Designing a Minibinder Against Helicase BlpT from Enterococcus

The target is Helicase BlpT from Enterococcus; the sequence shown may be only one domain of it. The binder is a minibinder of 80 residues. Every structure and every change in binding described here comes from a computational model judging predicted interfaces, and none of it is measured.

Target sequence: MSEMKLGIRYLEELQKAFSHRLLQTSDEIKFAESLKDCLKQVKQQEKVDNRYYISFERFYQQASLLIGLSTLQLSDEEKQDWLAFRKWHEEVVKPNLHLYGPVII

Starting binder sequence: SLSDDDAEDIVELEQELVDEAFDIFPRNKKKKKAIKKILKNYIKILQKYENDPKFKKHRKKLKKNIKKAKKLIKKIEKAL

A model of the two together, with the target as the first chain:
Amino acid sequence: MSEMKLGIRYLEELQKAFSHRLLQTSDEIKFAESLKDCLKQVKQQEKVDNRYYISFERFYQQASLLIGLSTLQLSDEEKQDWLAFRKWHEEVVKPNLHLYGPVII
Amino acid sequence: SLSDDDAEDIVELEQELVDEAFDIFPRNKKKKKAIKKILKNYIKILQKYENDPKFKKHRKKLKKNIKKAKKLIKKIEKAL
Repeated sequence: MSEMKLGIRYLEELQKAFSHRLLQTSDEIKFAESLKDCLKQVKQQEKVDNRYYISFERFYQQASLLIGLSTLQLSDEEKQDWLAFRKWHEEVVKPNLHLYGPVII
Repeated sequence: SLSDDDAEDIVELEQELVDEAFDIFPRNKKKKKAIKKILKNYIKILQKYENDPKFKKHRKKLKKNIKKAKKLIKKIEKAL
């Protein structure tokens, strides 16, 4: 699997881990929907281009808001997959997007 | 480089983030301070987009997002 597509694998593992939840809170529902939408969009794309990376960026920023500023707490399994995705995002997504920087830490 | 469609997607992403930050409005004092700091950084980034010729046709929407972020900062300051 190419380095450019490892993000799909990390998010699939994150989705698998998150699927063990009974979705009760608004944050859990939003996280699951944002993750589902990201995977649907990036799996349908034939090319690795700006739209591909923007789809990952949208999920990254939404998830970061829910975890960092709202009340979402990741399990240890989910956190492992999230951190792997964050590292991939830093190494692959950020350099390939021509943005003035991420807004969320 | 960025197409017009890519620029539109970026502006929509930034709008979604401002809207979500507005909806979160945390009760915790530490989180209120954290979101205020993030919103100040949002404003800096949005101003860079506003000044970039590639985003010229989106300047009205970018100004609206900046105004909304400033409104949220003011609301947070009153609640601290």

The target site combines helices and loops. The helices offer charged and polar residues (Lys30, Asn50, Arg51, Glu57, Arg58, Gln61, Gln62) alongside greasy ones (Ile54, Leu65, Leu66, Leu69). The loops add Ser70 and the stretch from Tyr100 to Ile104. In the starting model, binder helix 1 lies along the target helices: Asp6 hydrogen-bonds to Asn50, Asp9 and Glu16 form salt bridges with Arg51 and Arg58, and Ile10, Leu13, Leu17 and Ile24 supply nonpolar contacts. Binder helix 2 meets Leu69 through Lys31, Ile35 and Ile38, and the Tyr100 region through Ile45, Lys48 and Tyr49. Each mutant below is compared with the working design, the best one so far.

1. Relative to the working design, would Glu14Val on helix 1 plus Ile38Asn on helix 2 be expected to raise or lower binding to the target?
Result: Lower it, most likely, so neither swap is kept. In the working design, Glu14 only grazes target Gln61, while Ile38 rests against target Leu69. The model cannot place the mutant dependably, so its new contacts are unknown. Putting polar Asn where a nonpolar side chain met Leu69 may be part of the problem, but the two swaps are not separated.

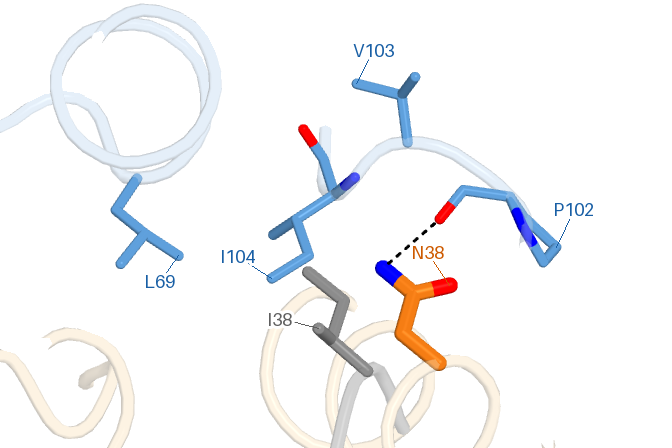
Close-up of Ile38Asn, with the old side chain in gray, the new one in orange and target residues Leu69, Pro102, Val103 and Ile104 in blue. These views use one predicted model apiece and draw its polar contacts as dashes; a bond that most other predictions lack is treated as absent in the text.

2. Could you possibly give a verdict on Asp6Arg, near the start of helix 1: a help, a hindrance, or neither for binding the target?
Result: A hindrance, the model predicts, and Asp6 stays. Asp6 hydrogen-bonds to target Asn50 in the working design; no reliable pose emerges for Arg6. The swap turns a negative side chain into a positive one close to target Arg51, so repulsion between like charges is a plausible cause.

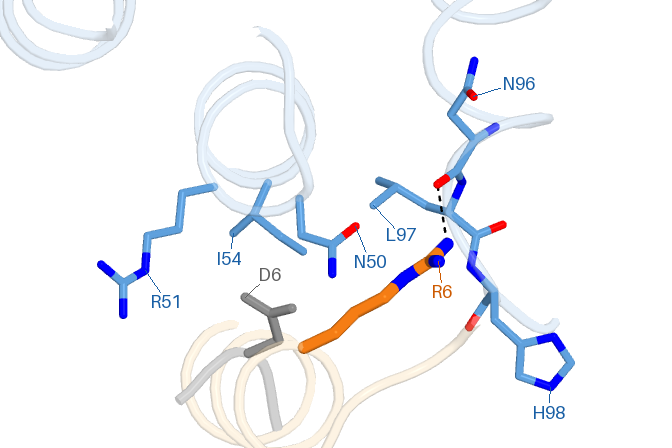
Close-up of Asp6Arg, with target residues Asn50, Arg51, Ile54, Asn96, Leu97 and His98.

3. Ile45Val on helix 2: keep or toss, binding-wise?
Result: Either; predicted binding is about the same, and the working design keeps Ile45. The Ile side chain touches target Gly101, whereas Val45 touches neighboring Tyr100. Both are nonpolar and similar in size, which probably explains why so little changes.

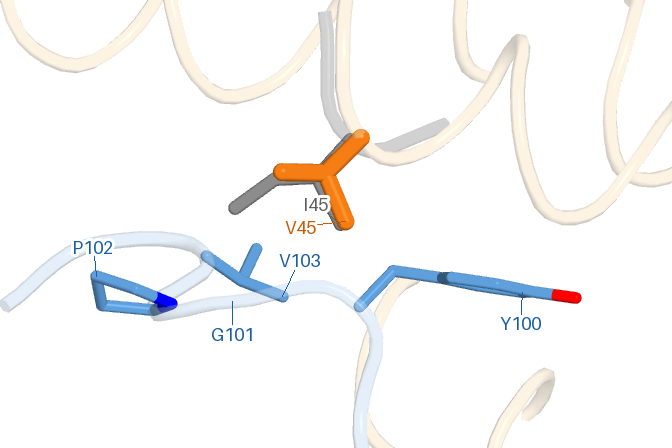
Close-up of Ile45Val, with target residues Tyr100, Gly101, Pro102 and Val103.

4. Following Ile10Val, Glu20Tyr and Ile24Met, all on helix 1, how does the binder compare with the working design in its binding to the target?
Result: It is predicted to bind comparably, and the working design stands. Val10 keeps the contact with target Leu99 but loses Ile54. Tyr20 gives up the salt bridge with Lys30 and the contact with Leu65, holds on to Gln62 and reaches Leu66. Met24 keeps Leu65 and Leu69, trading Ser70 for Leu66. The backbone hydrogen bond from binder Ser1 to Asn50 also disappears. Gains and losses seem to offset one another, though the individual effects are hidden.

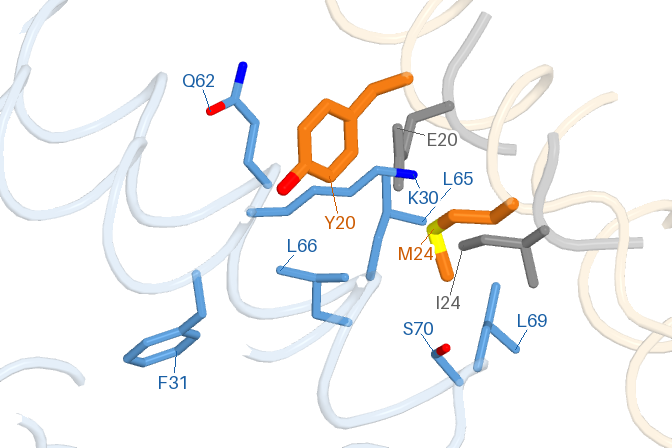
Close-up of Glu20Tyr and Ile24Met, with target residues Lys30, Phe31, Gln62, Leu65, Leu66, Leu69 and Ser70.

5. In the computational model, does the combination of Ile10Asp on helix 1 with Lys31Ser and Tyr49Asp on helix 2 tighten or loosen the complex with the target?
Result: It loosens the complex, by prediction, and all three swaps are dropped. Before the change, Ile10 meets target Ile54 and Leu99, Lys31 touches Leu69 and hydrogen-bonds to the backbone of Ser70, and Tyr49 lies against Tyr100. The mutant's own contacts cannot be read with confidence. A charged Asp10 facing two nonpolar residues is a likely liability, but blame cannot be divided among the three.

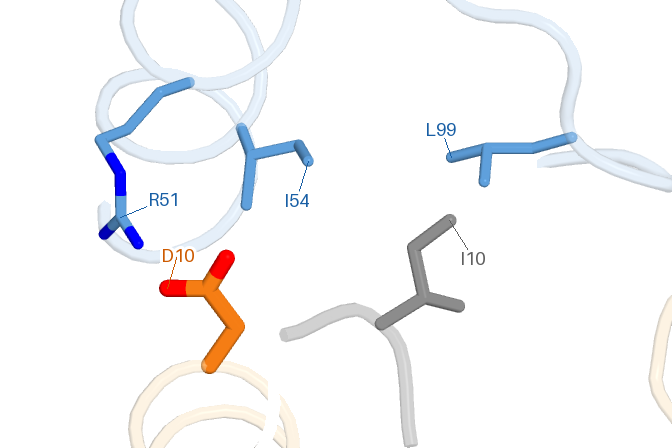
Close-up of Ile10Asp, the variant laid onto the earlier design's pose, with target residues Arg51, Ile54 and Leu99.

6. Is Leu13Arg, on helix 1, harmful or helpful?
Result: Harmful, apparently, in the model's prediction; Leu13 remains. Leu13 sits against target Glu57, Arg58 and Gln61. Where Arg13 would settle is uncertain, but it brings a second positive charge toward Arg58, and that may outweigh any attraction to Glu57.

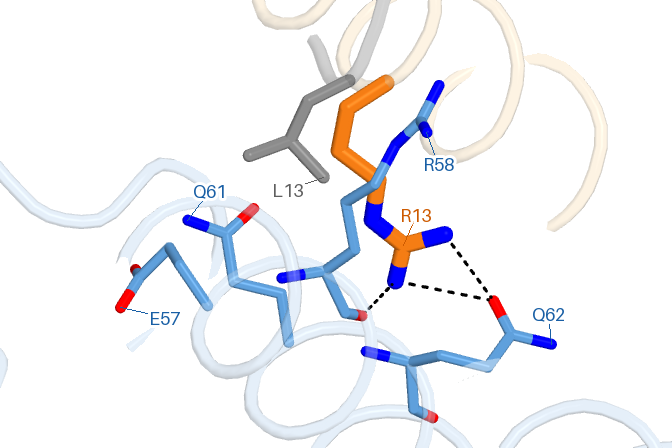
Close-up of Leu13Arg, with target residues Glu57, Arg58, Gln61 and Gln62.

7. Would Asp6Thr on helix 1 together with Tyr49Leu on helix 2 be expected to raise or lower binding to the target, relative to the working design?
Result: Lower it, most likely, and the working design is unchanged. Asp6 supplies a hydrogen bond to target Asn50, and Tyr49 an aromatic surface against Tyr100. The model settles on no trustworthy arrangement for the replacements. Thr lacks the negative charge of Asp, and Leu lacks the ring of Tyr; either loss could matter, and this mutant cannot say which does.

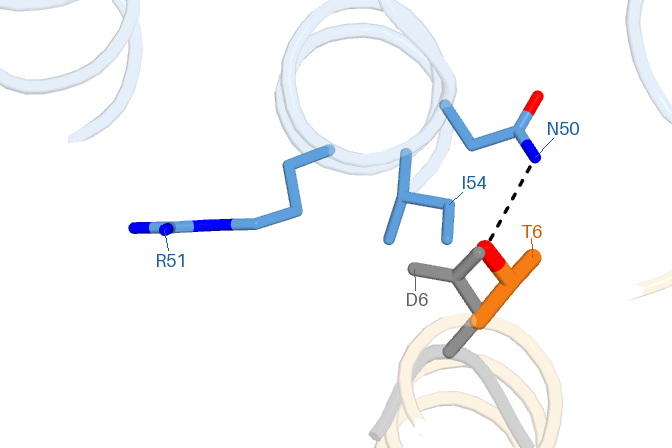
Close-up of Asp6Thr, with target residues Asn50, Arg51 and Ile54.

8. What is the verdict on Leu2Gln in the leading loop with Ile24Phe on helix 1: a help, a hindrance, or neither for binding the target?
Result: A hindrance, and a large one by prediction; both swaps are discarded. Leu2 has only a marginal touch on target Asn50, while Ile24 is in fuller contact with Leu65, Leu69 and Ser70. The mutant's pose is too uncertain to interpret. Phe is still nonpolar but bulkier than Ile, so a poor fit at position 24 is one possibility, with Leu2Gln also a suspect.

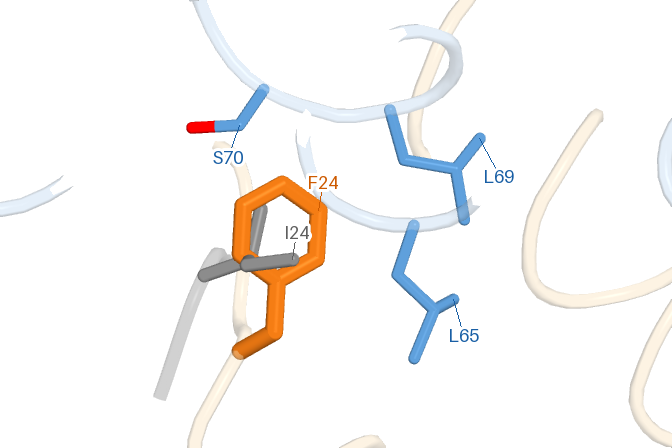
Close-up of Ile24Phe, with target residues Leu65, Leu69 and Ser70.

9. Leu2Ala in the loop, with Lys31Gln and Tyr49Ile on helix 2: keep or toss, binding-wise?
Result: Toss; predicted binding worsens by a wide margin. The originals are Leu2, at the edge of target Asn50; Lys31, on Leu69 and hydrogen-bonded to the backbone of Ser70; and Tyr49, against Tyr100. No dependable contacts can be assigned to their replacements. Lys31Gln removes a positive charge and Tyr49Ile an aromatic ring, so both are candidates, but the shares stay unknown.

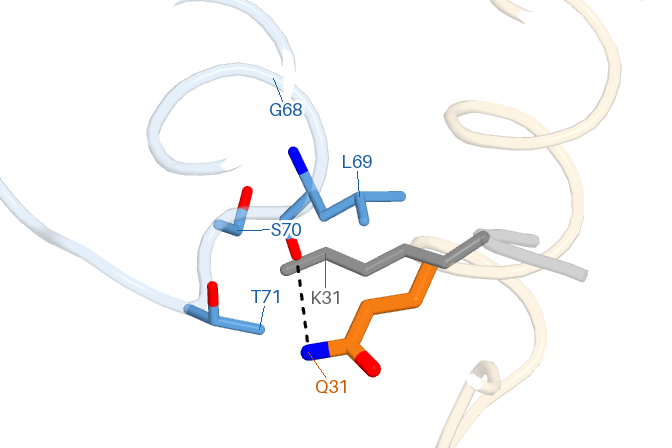
Close-up of Lys31Gln, with target residues Gly68, Leu69, Ser70 and Thr71.

10. Following Leu13Met on helix 1, how does the binder compare with the working design in its binding to the target?
Result: It is predicted to bind far better, and Met13 enters the working design. The new side chain touches the same target residues as the old: Glu57, Arg58 and Gln61. The differences appear around it. Binder Glu12 now forms a salt bridge with Arg58, Leu17 reaches Val103, and Arg27 hydrogen-bonds to Ser70, while Lys31 loses its hydrogen bond to the Ser70 backbone. Met is nonpolar like Leu but more flexible, which may let the neighbors settle better.

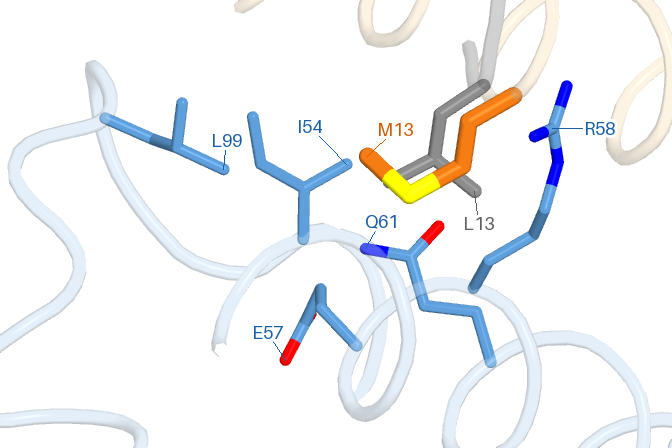
Close-up of Leu13Met, with target residues Ile54, Glu57, Arg58, Gln61 and Leu99.

11. In the computational model, do Glu12Trp and Glu16Lys on helix 1, with Lys31Leu on helix 2, tighten or loosen the complex with the target?
Result: They loosen it greatly, by prediction, and none is retained. Glu12 and Glu16 both form salt bridges with target Arg58 in the working design, and Lys31 touches Leu69. The mutant has no well-defined pose. Removing two negative partners from Arg58, and putting a positive Lys in place of one, is the likeliest trouble, although Lys31Leu may contribute.

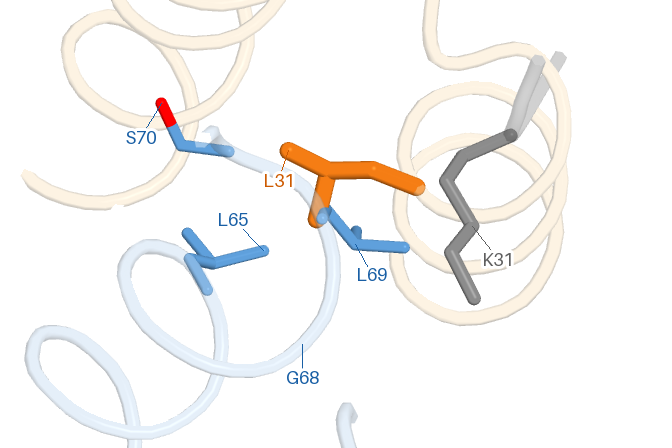
Close-up of Lys31Leu, the variant laid onto the earlier design's pose, with target residues Leu65, Gly68, Leu69 and Ser70.

12. Is the pairing of Glu20Met on helix 1 and Lys48Ala on helix 2 harmful or helpful?
Result: Helpful, apparently; binding is predicted to improve, and both swaps join the working design. Glu20 holds target Lys30 by a salt bridge and Gln62 by a hydrogen bond. Met20 gives up both but still touches Lys30, Gln62 and Leu65, and adds Leu66. Ala48 keeps contact with Tyr100. Elsewhere, Glu16 gains a hydrogen bond to Gln62 and Ile24 reaches Leu66, while the salt bridges from Asp23 to Lys30 and from Arg27 to target Asp27 are lost. A nonpolar side chain plausibly suits Leu65 and Leu66 better than a charged one, but the two swaps share the credit.

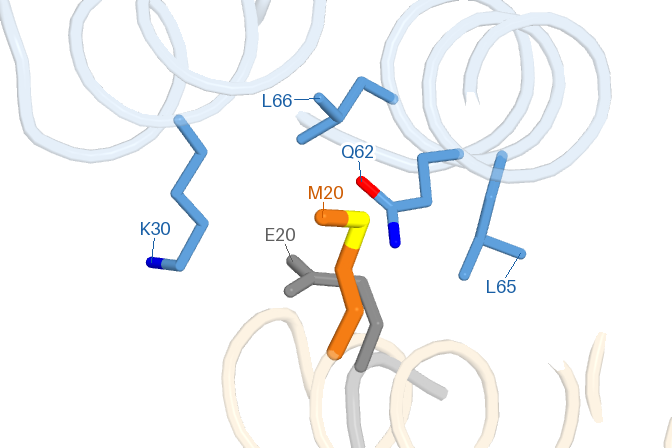
Close-up of Glu20Met, with target residues Lys30, Gln62, Leu65 and Leu66.

13. Relative to the working design, would Ile10Leu on helix 1, Arg27Lys in the loop and Lys36Arg on helix 2 be expected to raise or lower binding to the target?
Result: Raise it, most likely, and all three swaps are carried forward. Leu10 keeps target Ile54 but loses Leu99. Positions 27 and 36 have no steady target contact before or after, and their swaps preserve positive charge. Ile38 gains Leu65, while Asp6 loses its contact with Ile54, Met13 loses Gln61 and Leu17 loses Leu65. These contacts do not explain the improvement, nor which swap brings it.

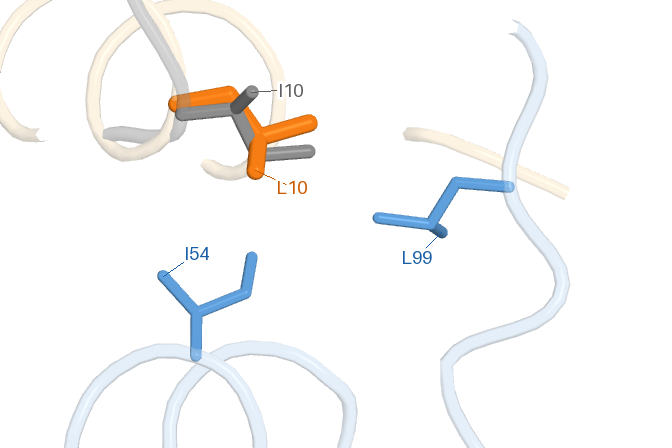
Close-up of Ile10Leu, with target residues Ile54 and Leu99.

14. And Ser1Ala, at the very first residue: a help, a hindrance, or neither for binding the target?
Result: Neither, really; the model predicts about the same binding, and Ser1 stays. The hydrogen bond to target Asn50 comes from the binder's backbone at this position, not from the Ser side chain. It survives in the mutant, which probably accounts for the result.

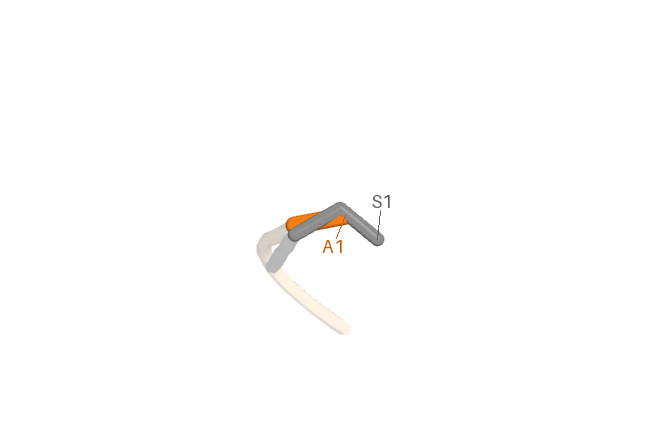
Close-up of Ser1Ala, where no target residue is close enough to be drawn.

15. Asn41Asp on helix 2: keep or toss, binding-wise?
Result: Toss; binding is predicted to worsen. Asn41 has just a faint contact with target Ile104, and Asp41 has no steady one. A new negative charge near a nonpolar residue may be unwelcome, but so small a change in contact leaves the result largely unexplained.

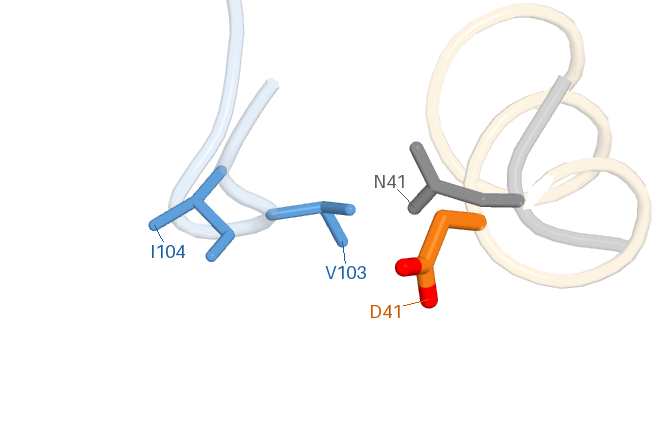
Close-up of Asn41Asp, with target residues Val103 and Ile104.

16. Following Asp5Glu and Asp6Glu on helix 1 and Ile45Thr on helix 2, how does the binder compare with the working design in its binding to the target?
Result: It is predicted to bind comparably, so the working design is left alone. Glu5 makes fuller contact with target Arg51 than Asp5 does. Glu6 keeps its hydrogen bond to Asn50 and extends to Arg51 and Ile54. Thr45 exchanges a nonpolar contact with Pro102 for a hydrogen bond to that residue's backbone. Asp23 regains its salt bridge with Lys30 and Tyr49 meets Tyr100 again, but Ser1 loses its backbone bond to Asn50. The preserved negative charge at 5 and 6 fits the even result, yet the added contacts bring no predicted gain.

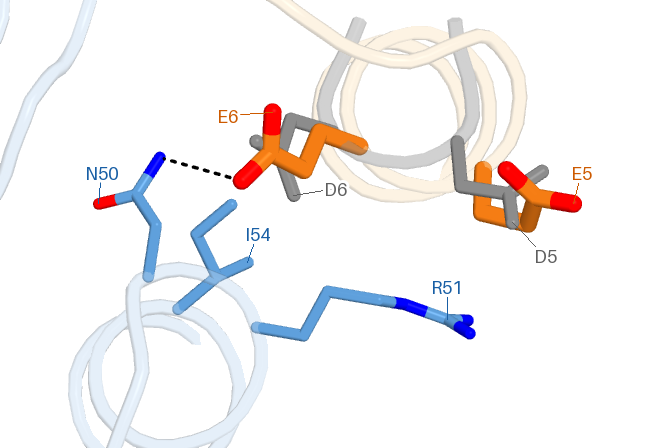
Close-up of Asp6Glu and Asp5Glu, with target residues Asn50, Arg51 and Ile54.

17. In the computational model, does joining Met13Thr on helix 1 to Ala48Arg on helix 2 tighten or loosen the complex with the target?
Result: It loosens the complex severely, by prediction, and both swaps are rejected. Met13 lies against target Glu57 and Arg58; Thr13 keeps Arg58, loses Glu57 and touches Ile104. Arg48 merely skims Pro102, where Ala48 has no steady contact. Leu17 also loses Gln62, and Ile38 loses Leu65. Thr is smaller and more polar than Met, so it may fill this spot poorly, though Ala48Arg could share the blame.

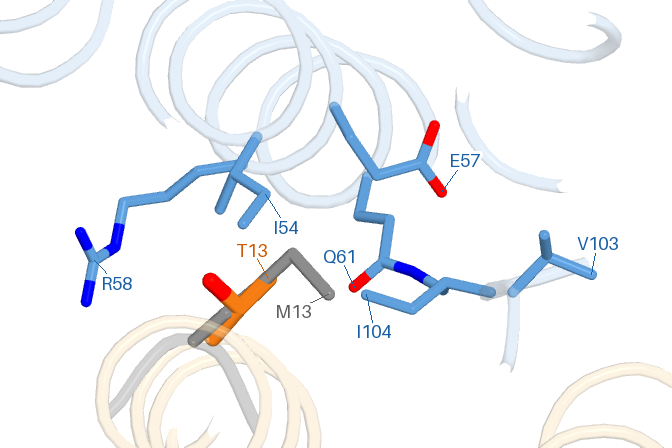
Close-up of Met13Thr, with target residues Ile54, Glu57, Arg58, Gln61, Val103 and Ile104.

18. Is Asp5Glu, made alone on helix 1, harmful or helpful?
Result: Neither, apparently; predicted binding is about the same, and Asp5 is retained. Both side chains lie at the fringe of target Arg51. The charge is unchanged and the contact remains slight, so a flat result is unsurprising.

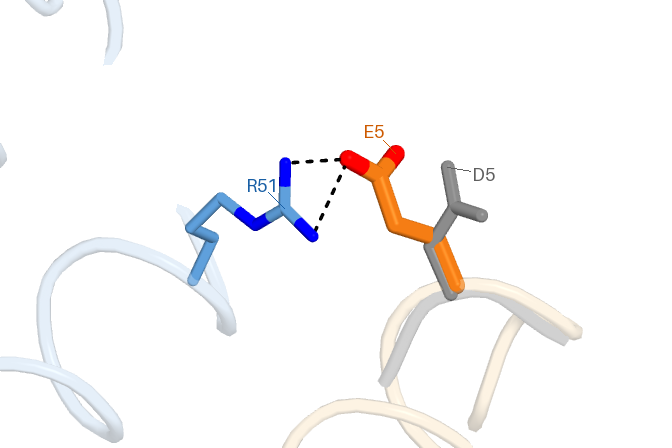
Close-up of Asp5Glu, with target residue Arg51.

19. Would Asp6Glu, made alone on helix 1, be expected to raise or lower binding to the target?
Result: Neither; it would likely leave binding about the same, and Asp6 stays. Glu6 retains the hydrogen bond to target Asn50 and adds contacts with Arg51 and Ile54. Asp5 gains a salt bridge with Arg51 and Ile45 touches Ile104, but Ser1 loses its backbone bond to Asn50. Keeping the negative charge seems enough to hold binding level, while the extra reach earns nothing visible.

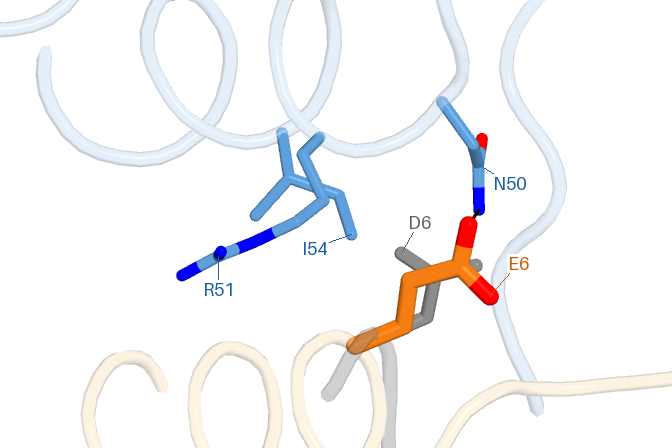
Close-up of Asp6Glu, with target residues Asn50, Arg51 and Ile54.

The best design overall is the one reached at mutant 13. It carries Ile10Leu, Leu13Met, Glu20Met, Arg27Lys, Lys36Arg and Lys48Ala, and it is predicted to bind far better than the starting design.

Final binder sequence: SLSDDDAEDLVEMEQELVDMAFDIFPKNKKKKKAIRKILKNYIKILQAYENDPKFKKHRKKLKKNIKKAKKLIKKIEKAL

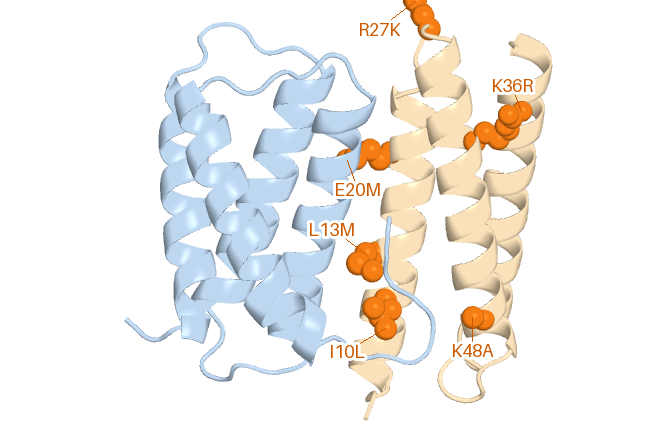
The whole final complex, with the target in pale blue, the binder in pale orange and the side chains that differ from the start as orange spheres.

What this target wants from a binder

The predictions favor a helix 1 that alternates negative and nonpolar side chains. Near its start, position 6 does best with a negative residue facing Asn50: Asp and Glu perform alike, while Arg alone lowers predicted binding. Asp9 pairs with Arg51, and Glu12 and Glu16 pair with Arg58. Asp9 is never varied, and the two Glu residues are changed only alongside Lys31, so their importance is inferred.

Position 13 gives the clearest lesson. Met is strongly favored over Leu, and Arg is disfavored. Thr also appears in a much weaker mutant, but with a second swap. At position 20, Met beside Leu65 and Leu66 accompanies a gain shared with Lys48Ala. Position 10 appears to want a nonpolar side chain, since Asp appears only in a weaker mutant, though never by itself. Position 24 accepts Met within a neutral combination, whereas Phe comes with a large predicted loss shared with Leu2Gln.

On helix 2, nonpolar residues at 35 and 38 suit Leu69 and Leu65, and position 45 tolerates Val. Lys31 and Tyr49 are best left alone: every mutant that changes either is predicted to bind less well, though always with other swaps present. Asn41 is also worth keeping, for reasons the contacts do not reveal.

Above all, the predictions advise against placing positive charge near Arg51 or Arg58, and against assuming that more contacts mean tighter binding.